The target is a hydrogenase maturation protease from Cyanobacteriota. The site on it spans several strands, the neighbouring helices and a proline-rich loop.

Target sequence: MKTLVIGYGNTLRGDDGVGYRVAEAIETWDWANVEAYPCHQLTPDLAALLAEQDRVFFVDASQPQNPPSPLVLTRLDLKTAASPTFTGHHSTPMDLLILTQQLYGQSPLAYTLLLPTWAMGYGEDLSPIAERGMRQGLRWLQEWLLTSA

Starting minibinder, 73 residues: QALDDWAALQFADGDISNVPKEYYEAYKDIYKALGYKNVVYVPEKNAKELFRLMDDPDATYKDFQEFAKKVEQ

Backbone model:
């Protein structure tokens, strides 16, 4: 199963970079059926890459809250999506999936994985909460990808 | 102690066998009040079934509810 992991966020804003860091870590796995794509933000040009995949994971930081967010795993469902008119760039996973379907007539199975966060001040360091969430997210993705290999 | 124990208390990959039930139920109530629809602890032994359901394009919300009941017993 050809899999893409897109991890995104601003690595200069503390825990906002946690999704990016997950994708960086998965790059080091060097698995033939898994491509990792760390980036700072989602862009419409990713639709061409999505169209080539059987499955895509969107890994992102949750919004900081108290108590901290749990890990949130969601399967995206295009069957319930409206057909909105887009006037510019697509900035959400669902927007990208809708665009991919419209441009290429196909879309992958798609999931979001939101990771816990605590602090998004200037800096590259992850809080202990985000670091634990990243390790947990990596363990889930590793087990998931091995199960469906 | 264990970093994994702390991550488990935040969501579905904790080892619930070591967490007092009233503590787990209080966290579920807090997260439901914050708007999370499905707050479920998923033990590692049940992870494969969850991933199979997630990879099934025909799996429905009802299938996930049945899975949640099974793991919560």
């Amino acid at each position: 199963m050809k899999t893409l992991v897109i991890g995104y966020g601003n690595t200069l804003r503390g825990d906002d970079g946690v999704g990016y860091r997950v994708a960086e870590a998965i790059e080091t796995w060097d698995w033939a059926n898994v491509e990792a794509y760390p980036c700072h933000q989602l862009t419409p040009d990713l639709a061409a890459l999505l169209a080539e995949q059987d499955r895509v994971f969107f890994v992102d930081a949750s919004q900081p809250q108290n108590p901290p967010s749990p890990l949130v795993l969601t399967r995206l469902d295009l069957k319930t999506a409206a057909s909105p008119t887009f006037t510019g760039h697509h900035s959400t996973p669902m927007d990208l999936l809708i665009l991919t379907q419209q441009l290429y007539g196909q879309s992958p199975l798609a999931y979001t994985l939101l990771l816990p966060t605590w602090a998004m001040g200037y800096g590259e360091d992850l809080s202990p909460i985000a670091e634990r969430g990243m390790r947990q997210g990596l363990r889930w993705l590793q087990e998931w990808l091995l199960t469906s290999a | 102690q264990a970093l994994d124990d702390w991550a488990a208390l935040q969501f579905a990959d904790g080892d619930i066998s070591n967490v007092p039930k009233e503590y787990y139920e209080a966290y579920k109530d807090i997260y439901k009040a914050l708007g999370y629809k499905n707050v479920v602890y998923v033990p590692e032994k049940n992870a494969k079934e969850l991933f199979r359901l997630m990879d099934d394009p025909d799996a429905t919300y009802k299938d996930f509810q049945e899975f949640a009941k099974k793991v919560e017993q």

Every structure and binding effect here is predicted by computer rather than measured. Each mutant carries one binder substitution and is compared with the parent sequence, the best design up to that point.

## L50G

Binder Leu50, in helix 2, rests against target Trp140. Is L50G predicted to make this a weaker binder?

Result: Yes, weaker. The mutant cannot be placed reliably on the target. Glycine removes hydrophobic bulk and probably loosens the helix. Leu50 stays.

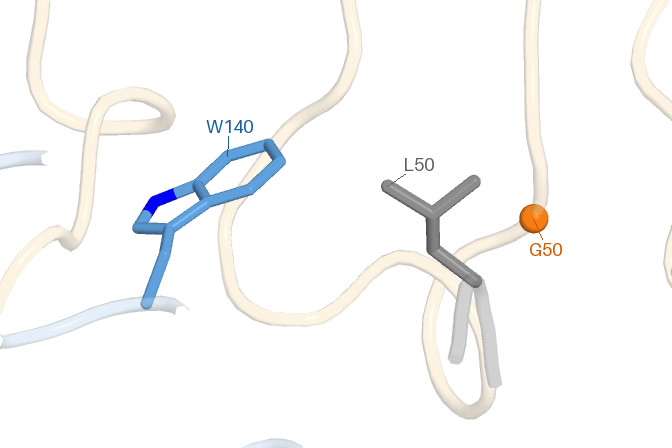
L50G laid onto the parent's pose beside target Trp140, with the old side chain gray, the new residue orange and the target blue. Dashes in these pictures mark polar contacts in a single prediction; the description keeps to bonds found in a majority of the models.

## A12L

Binder Ala12 lies in a loop, without lasting target contact. Is A12L expected to increase affinity?

Result: Yes, a large increase is expected, and A12L joins the parent sequence. Leucine nestles against target Pro116, Ile129 and Arg132, probably covering unused nonpolar surface. The binder also shifts, and its Ala8 now pairs with the backbone of target Leu73.

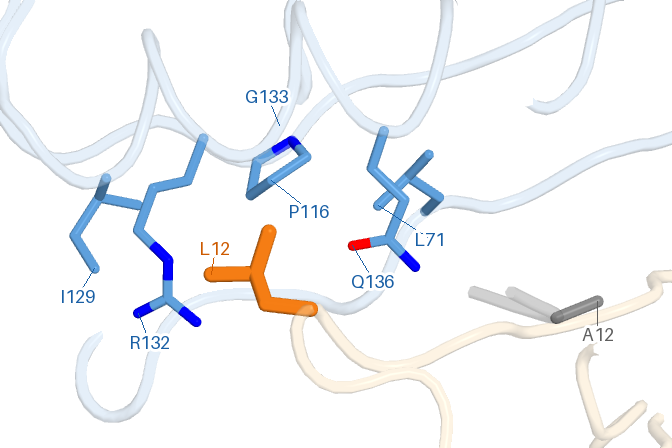
A12L near target Pro116, Ile129 and Arg132, with the old binder laid onto the new pose.

## D56N

Binder Asp56, in a loop, hydrogen-bonds through its backbone to target Arg75. How is D56N predicted to fare against the parent sequence?

Result: About equally. Asparagine keeps the backbone bond, which suggests the charge matters little. Asp56 stays.

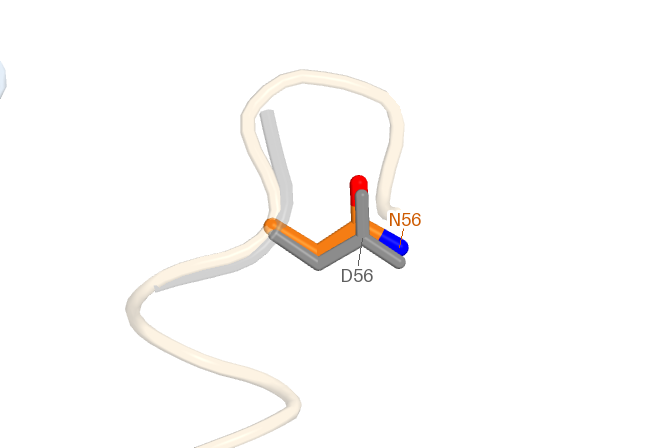
D56N, with no target residue near enough to draw.

## Q10E

Binder Gln10, in strand 1, pairs with the target backbone at Leu71, hydrogen-bonds to Gln136 and leans on Trp140. True or false: Q10E is predicted to bind less tightly.

Result: True, so Gln10 stays. Glutamate keeps these contacts and also hydrogen-bonds to target Trp140, so the local contacts do not explain the loss. Partly burying a charge may be costly.

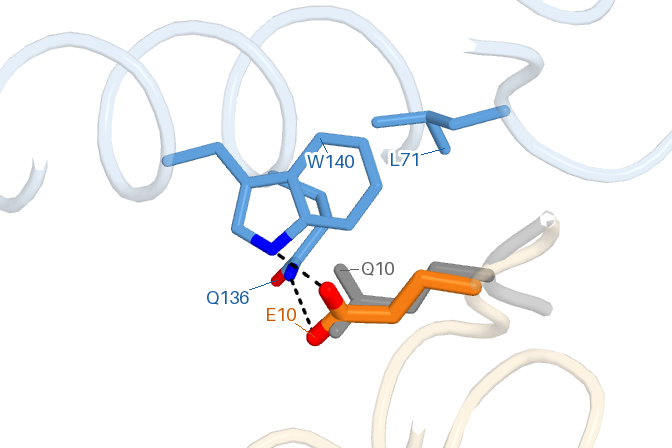
Q10E with target Leu71, Gln136 and Trp140.

## I30Y

Binder Ile30, in helix 1, has no consistent target contact in the parent sequence. Does I30Y weaken predicted binding?

Result: No, it strengthens it, and I30Y is carried forward. Tyrosine lies against target Gln65 and hydrogen-bonds to it, probably thanks to its longer reach and polar tip.

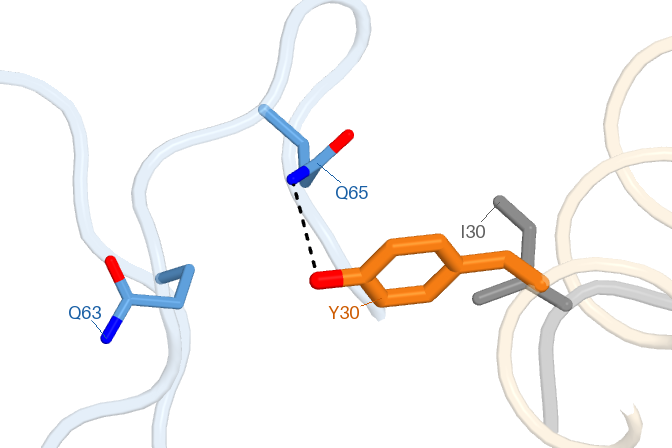
I30Y with target Gln63 and Gln65.

## F51Q

Binder Phe51, in helix 2, presses against target Trp140, Glu143 and Trp144. Is F51Q expected to increase affinity?

Result: No; a decrease is expected. Glutamine touches only target Trp144, and a polar amide seems a poor match for this aromatic surface. Phe51 stays.

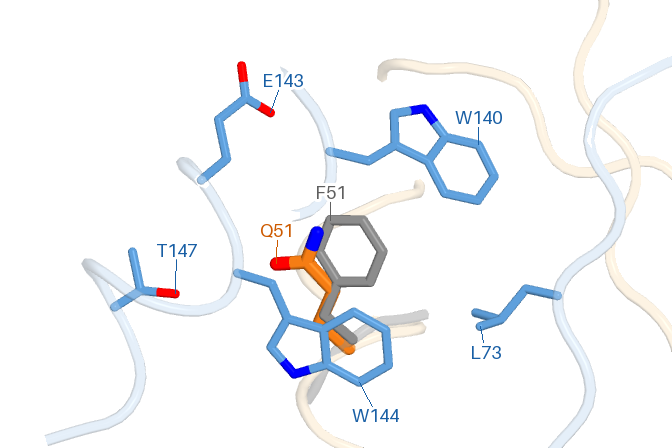
F51Q with target Trp140, Glu143 and Trp144.

## Y27Q

Binder Tyr27, in helix 1, lies along target Gln65 and Pro67 through Pro70, hydrogen-bonding to that loop's backbone. How does Y27Q fare in the predictions?

Result: Worse, so Tyr27 stays. Glutamine bonds to target Gln65 and touches Pro70, but the backbone bonds vanish and binder Tyr30 loses its contacts. The broad ring probably helps seat the loop.

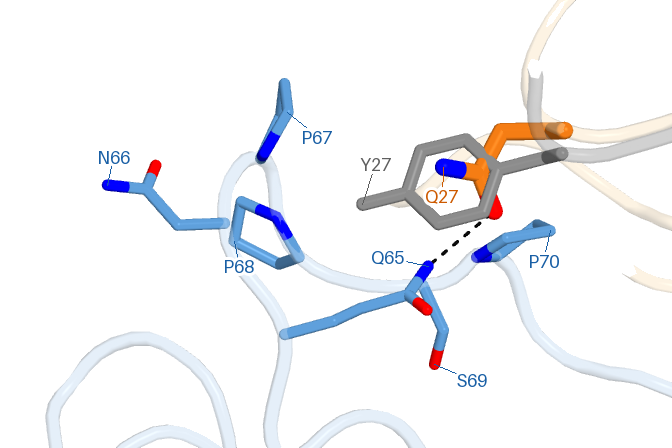
Y27Q with the target loop from Gln65 to Pro70.

## L50V

Binder Leu50 now only grazes target Leu73. True or false: L50V is predicted to bind less tightly.

Result: True, and by a wide margin, so Leu50 stays. Valine makes no lasting target contact, and binder Tyr30 and Met54 lose some packing. Since leucine touches so little, the cause may be internal: short, beta-branched valine suits helices poorly.

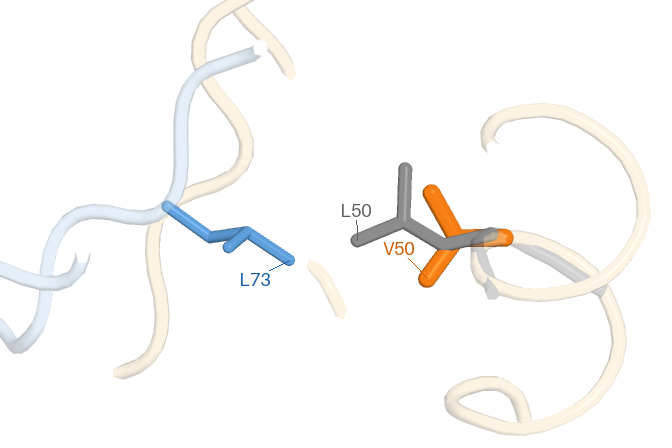
L50V with target Leu73.

## A7E

Binder Ala7, in strand 1, brushes target Val72 and Leu73. Is A7E predicted to make a weaker binder?

Result: Yes, weaker. Glutamate only skims target Thr74 and Arg75, while binder Ala8 loses its backbone pairing with target Leu73. The larger, charged side chain may displace the strand. Ala7 stays.

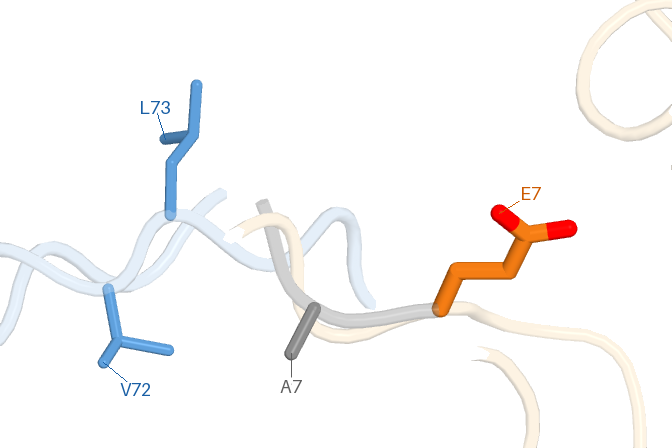
A7E with target Val72 and Leu73.

## F51L

Binder Phe51 covers target Trp140, Glu143 and Trp144. Is F51L expected to raise affinity?

Result: No; a decrease is expected, and Phe51 stays. Leucine reaches the same residues, though binder Tyr30 and Asp56 lose hydrogen bonds. A flat ring may fit the tryptophans better than a branched chain does.

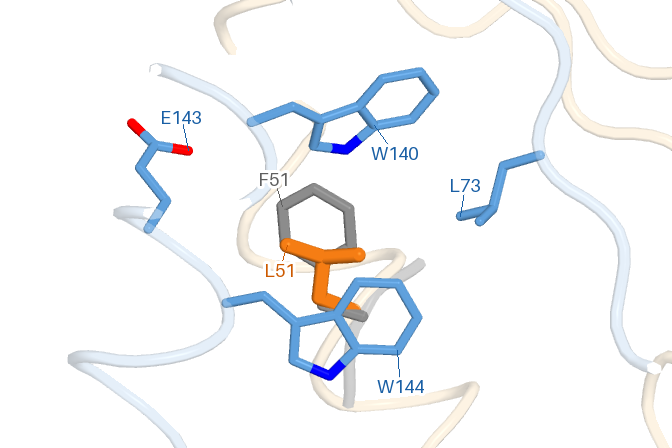
F51L with target Leu73, Trp140, Glu143 and Trp144.

## Y27E

Binder Tyr27 holds the target's Gln65 to Pro70 loop through packing and hydrogen bonds. How is Y27E predicted to fare?

Result: Far worse. Glutamate makes only glancing contact with target Gln65, Pro67 and Pro70. A carboxylate probably sits badly among proline rings and backbone carbonyls. Tyr27 stays.

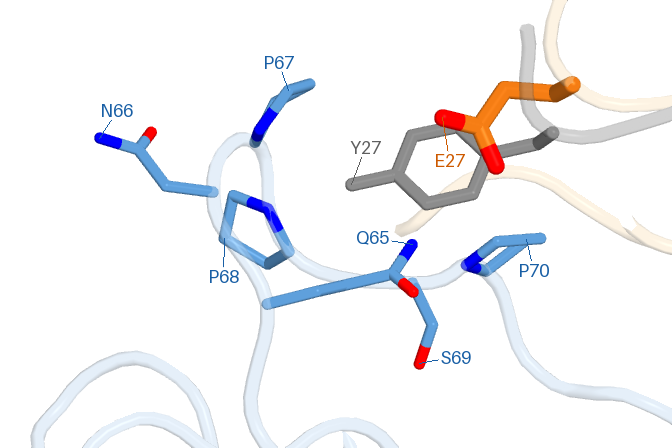
Y27E with target residues Gln65 through Pro70.

## D55E

Binder Asp55, in helix 2, forms a salt bridge with target Arg55 and hydrogen-bonds to Tyr111 and Trp144. True or false: D55E is predicted to bind less tightly.

Result: False; computed binding is roughly equal. Glutamate loses the bond to target Tyr111 but keeps the others, so the negative charge may matter more than length. Asp55 stays.

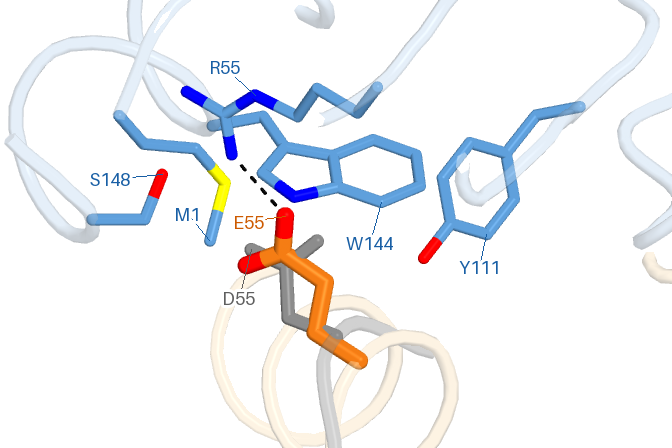
D55E with target Arg55, Tyr111 and Trp144.

## Y31F

Binder Tyr31, in helix 1, hydrogen-bonds to target Ser69 and rests on Pro70 and Val72. Does Y31F weaken predicted binding?

Result: Yes, so Tyr31 stays. Phenylalanine keeps the packing but cannot bond to target Ser69, and binder Asp13 loses its salt bridge with target Arg132. The hydroxyl appears to help position the binder.

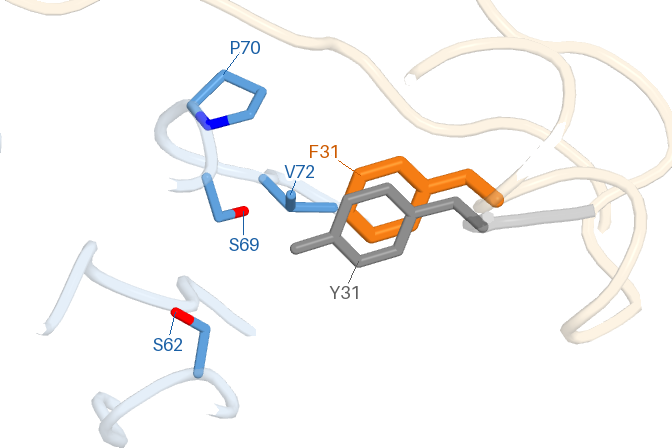
Y31F with target Ser69, Pro70 and Val72.

## Q10V

Binder Gln10 now hydrogen-bonds to target Gln136 and Trp140, besides pairing with Leu71. Is Q10V expected to increase affinity?

Result: No; a decrease is expected. Valine keeps the backbone pairing and touches target Trp140, but loses the side-chain hydrogen bonds, which is the likely cost. Gln10 stays.

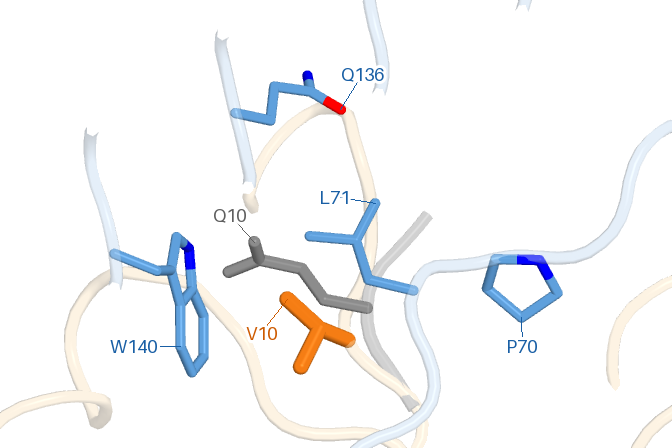
Q10V with target Leu71, Gln136 and Trp140.

## K48D

Binder Lys48, in helix 2, lies against target Glu143. How does K48D compare with the parent sequence in the predictions?

Result: It fares about equally, and Lys48 stays. Aspartate brings a like charge near target Glu143, but water may screen the repulsion.

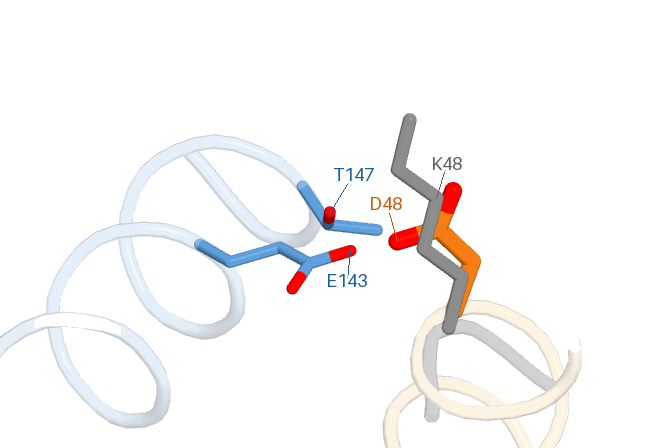
K48D with target Glu143 and Thr147.

## Y31E

Binder Tyr31 meets target Ser69, Pro70 and Val72. True or false: Y31E is predicted to bind less tightly.

Result: True, so Tyr31 stays. Glutamate finds no lasting contact, the binder shifts, and its Gln10 no longer pairs with target Leu71. Tyrosine's ring and hydroxyl probably anchor this side together.

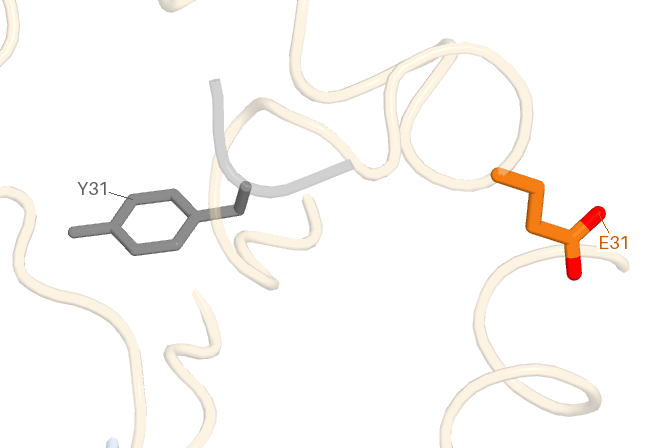
Y31E, with the old binder laid onto the new pose and no target residue near enough to draw.

## A8H

Binder Ala8, in strand 1, pairs backbone to backbone with target Leu73. Is A8H predicted to make a weaker binder?

Result: No, a much stronger one is predicted, and A8H joins the parent sequence. Histidine keeps the pairing, lies against target Leu73 and adds a hydrogen bond to its backbone, probably reinforcing the joined strands.

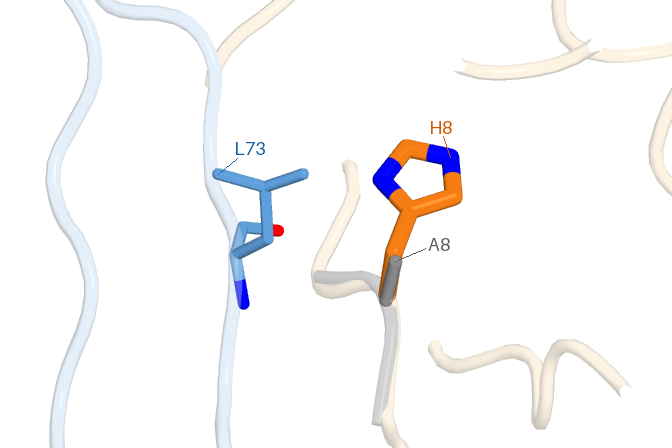
A8H with target Leu73.

## F11P

Binder Phe11, in a loop, touches target Pro70 and bonds through its backbone to target Gln136. Is F11P expected to increase affinity?

Result: Yes, an increase is expected, and F11P is carried forward. Proline keeps the backbone bond, while binder Tyr23 takes up contact with target Pro70. Proline may stiffen the loop in a useful shape.

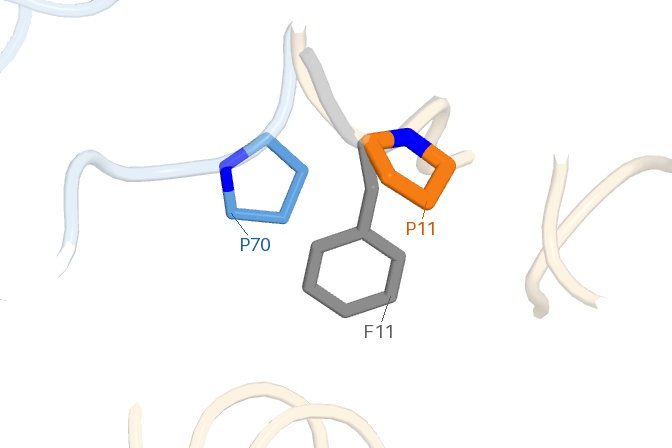
F11P with target Pro70.

## L50F

Binder Leu50 still makes only faint contact with target Leu73. How is L50F predicted to fare?

Result: About equally, so Leu50 stays. Phenylalanine reaches target Leu73 and Trp140, while contacts elsewhere come and go. Either large hydrophobic residue seems able to support helix 2.

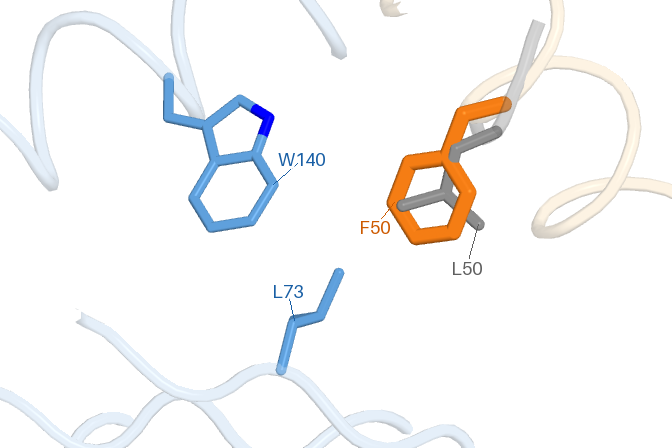
L50F with target Leu73 and Trp140.

## What the target wants

The best design of the series combines A8H, F11P, A12L and I30Y. It ranks far above the start, with a confidently predicted interface.

Final sequence: QALDDWAHLQPLDGDISNVPKEYYEAYKDYYKALGYKNVVYVPEKNAKELFRLMDDPDATYKDFQEFAKKVEQ

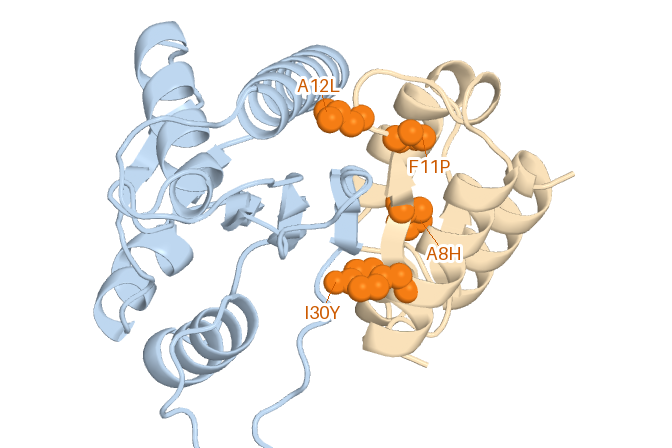
The final complex, with the target pale blue, the binder pale orange and the side chains that differ from the start as orange spheres.

The predictions favor a binder strand paired with target Leu71 and Leu73, carrying small Ala7, hydrogen-bonding His8 and neutral, polar Gln10. Just beyond it, they favor rigid Pro11 and hydrophobic Leu12, the latter against target Pro116, Ile129 and Arg132.

Along the target's proline-rich loop, they favor tyrosines at binder positions 27, 30 and 31, which supply both packing and hydrogen bonds. Around target Trp140 and Trp144, they favor aromatic Phe51 on the binder, backed by leucine or phenylalanine at position 50. Binder Met54 also packs broadly here, though it goes untested, and either acidic residue at position 55 can pair with target Arg55.

Binder positions 48 and 56 tolerate the substitutions tried. The predictions argue against glutamate at 7, 10, 27 or 31, valine at 10, glycine or valine at 50, losing the ring at 27 or 51, and losing the hydroxyl at 31.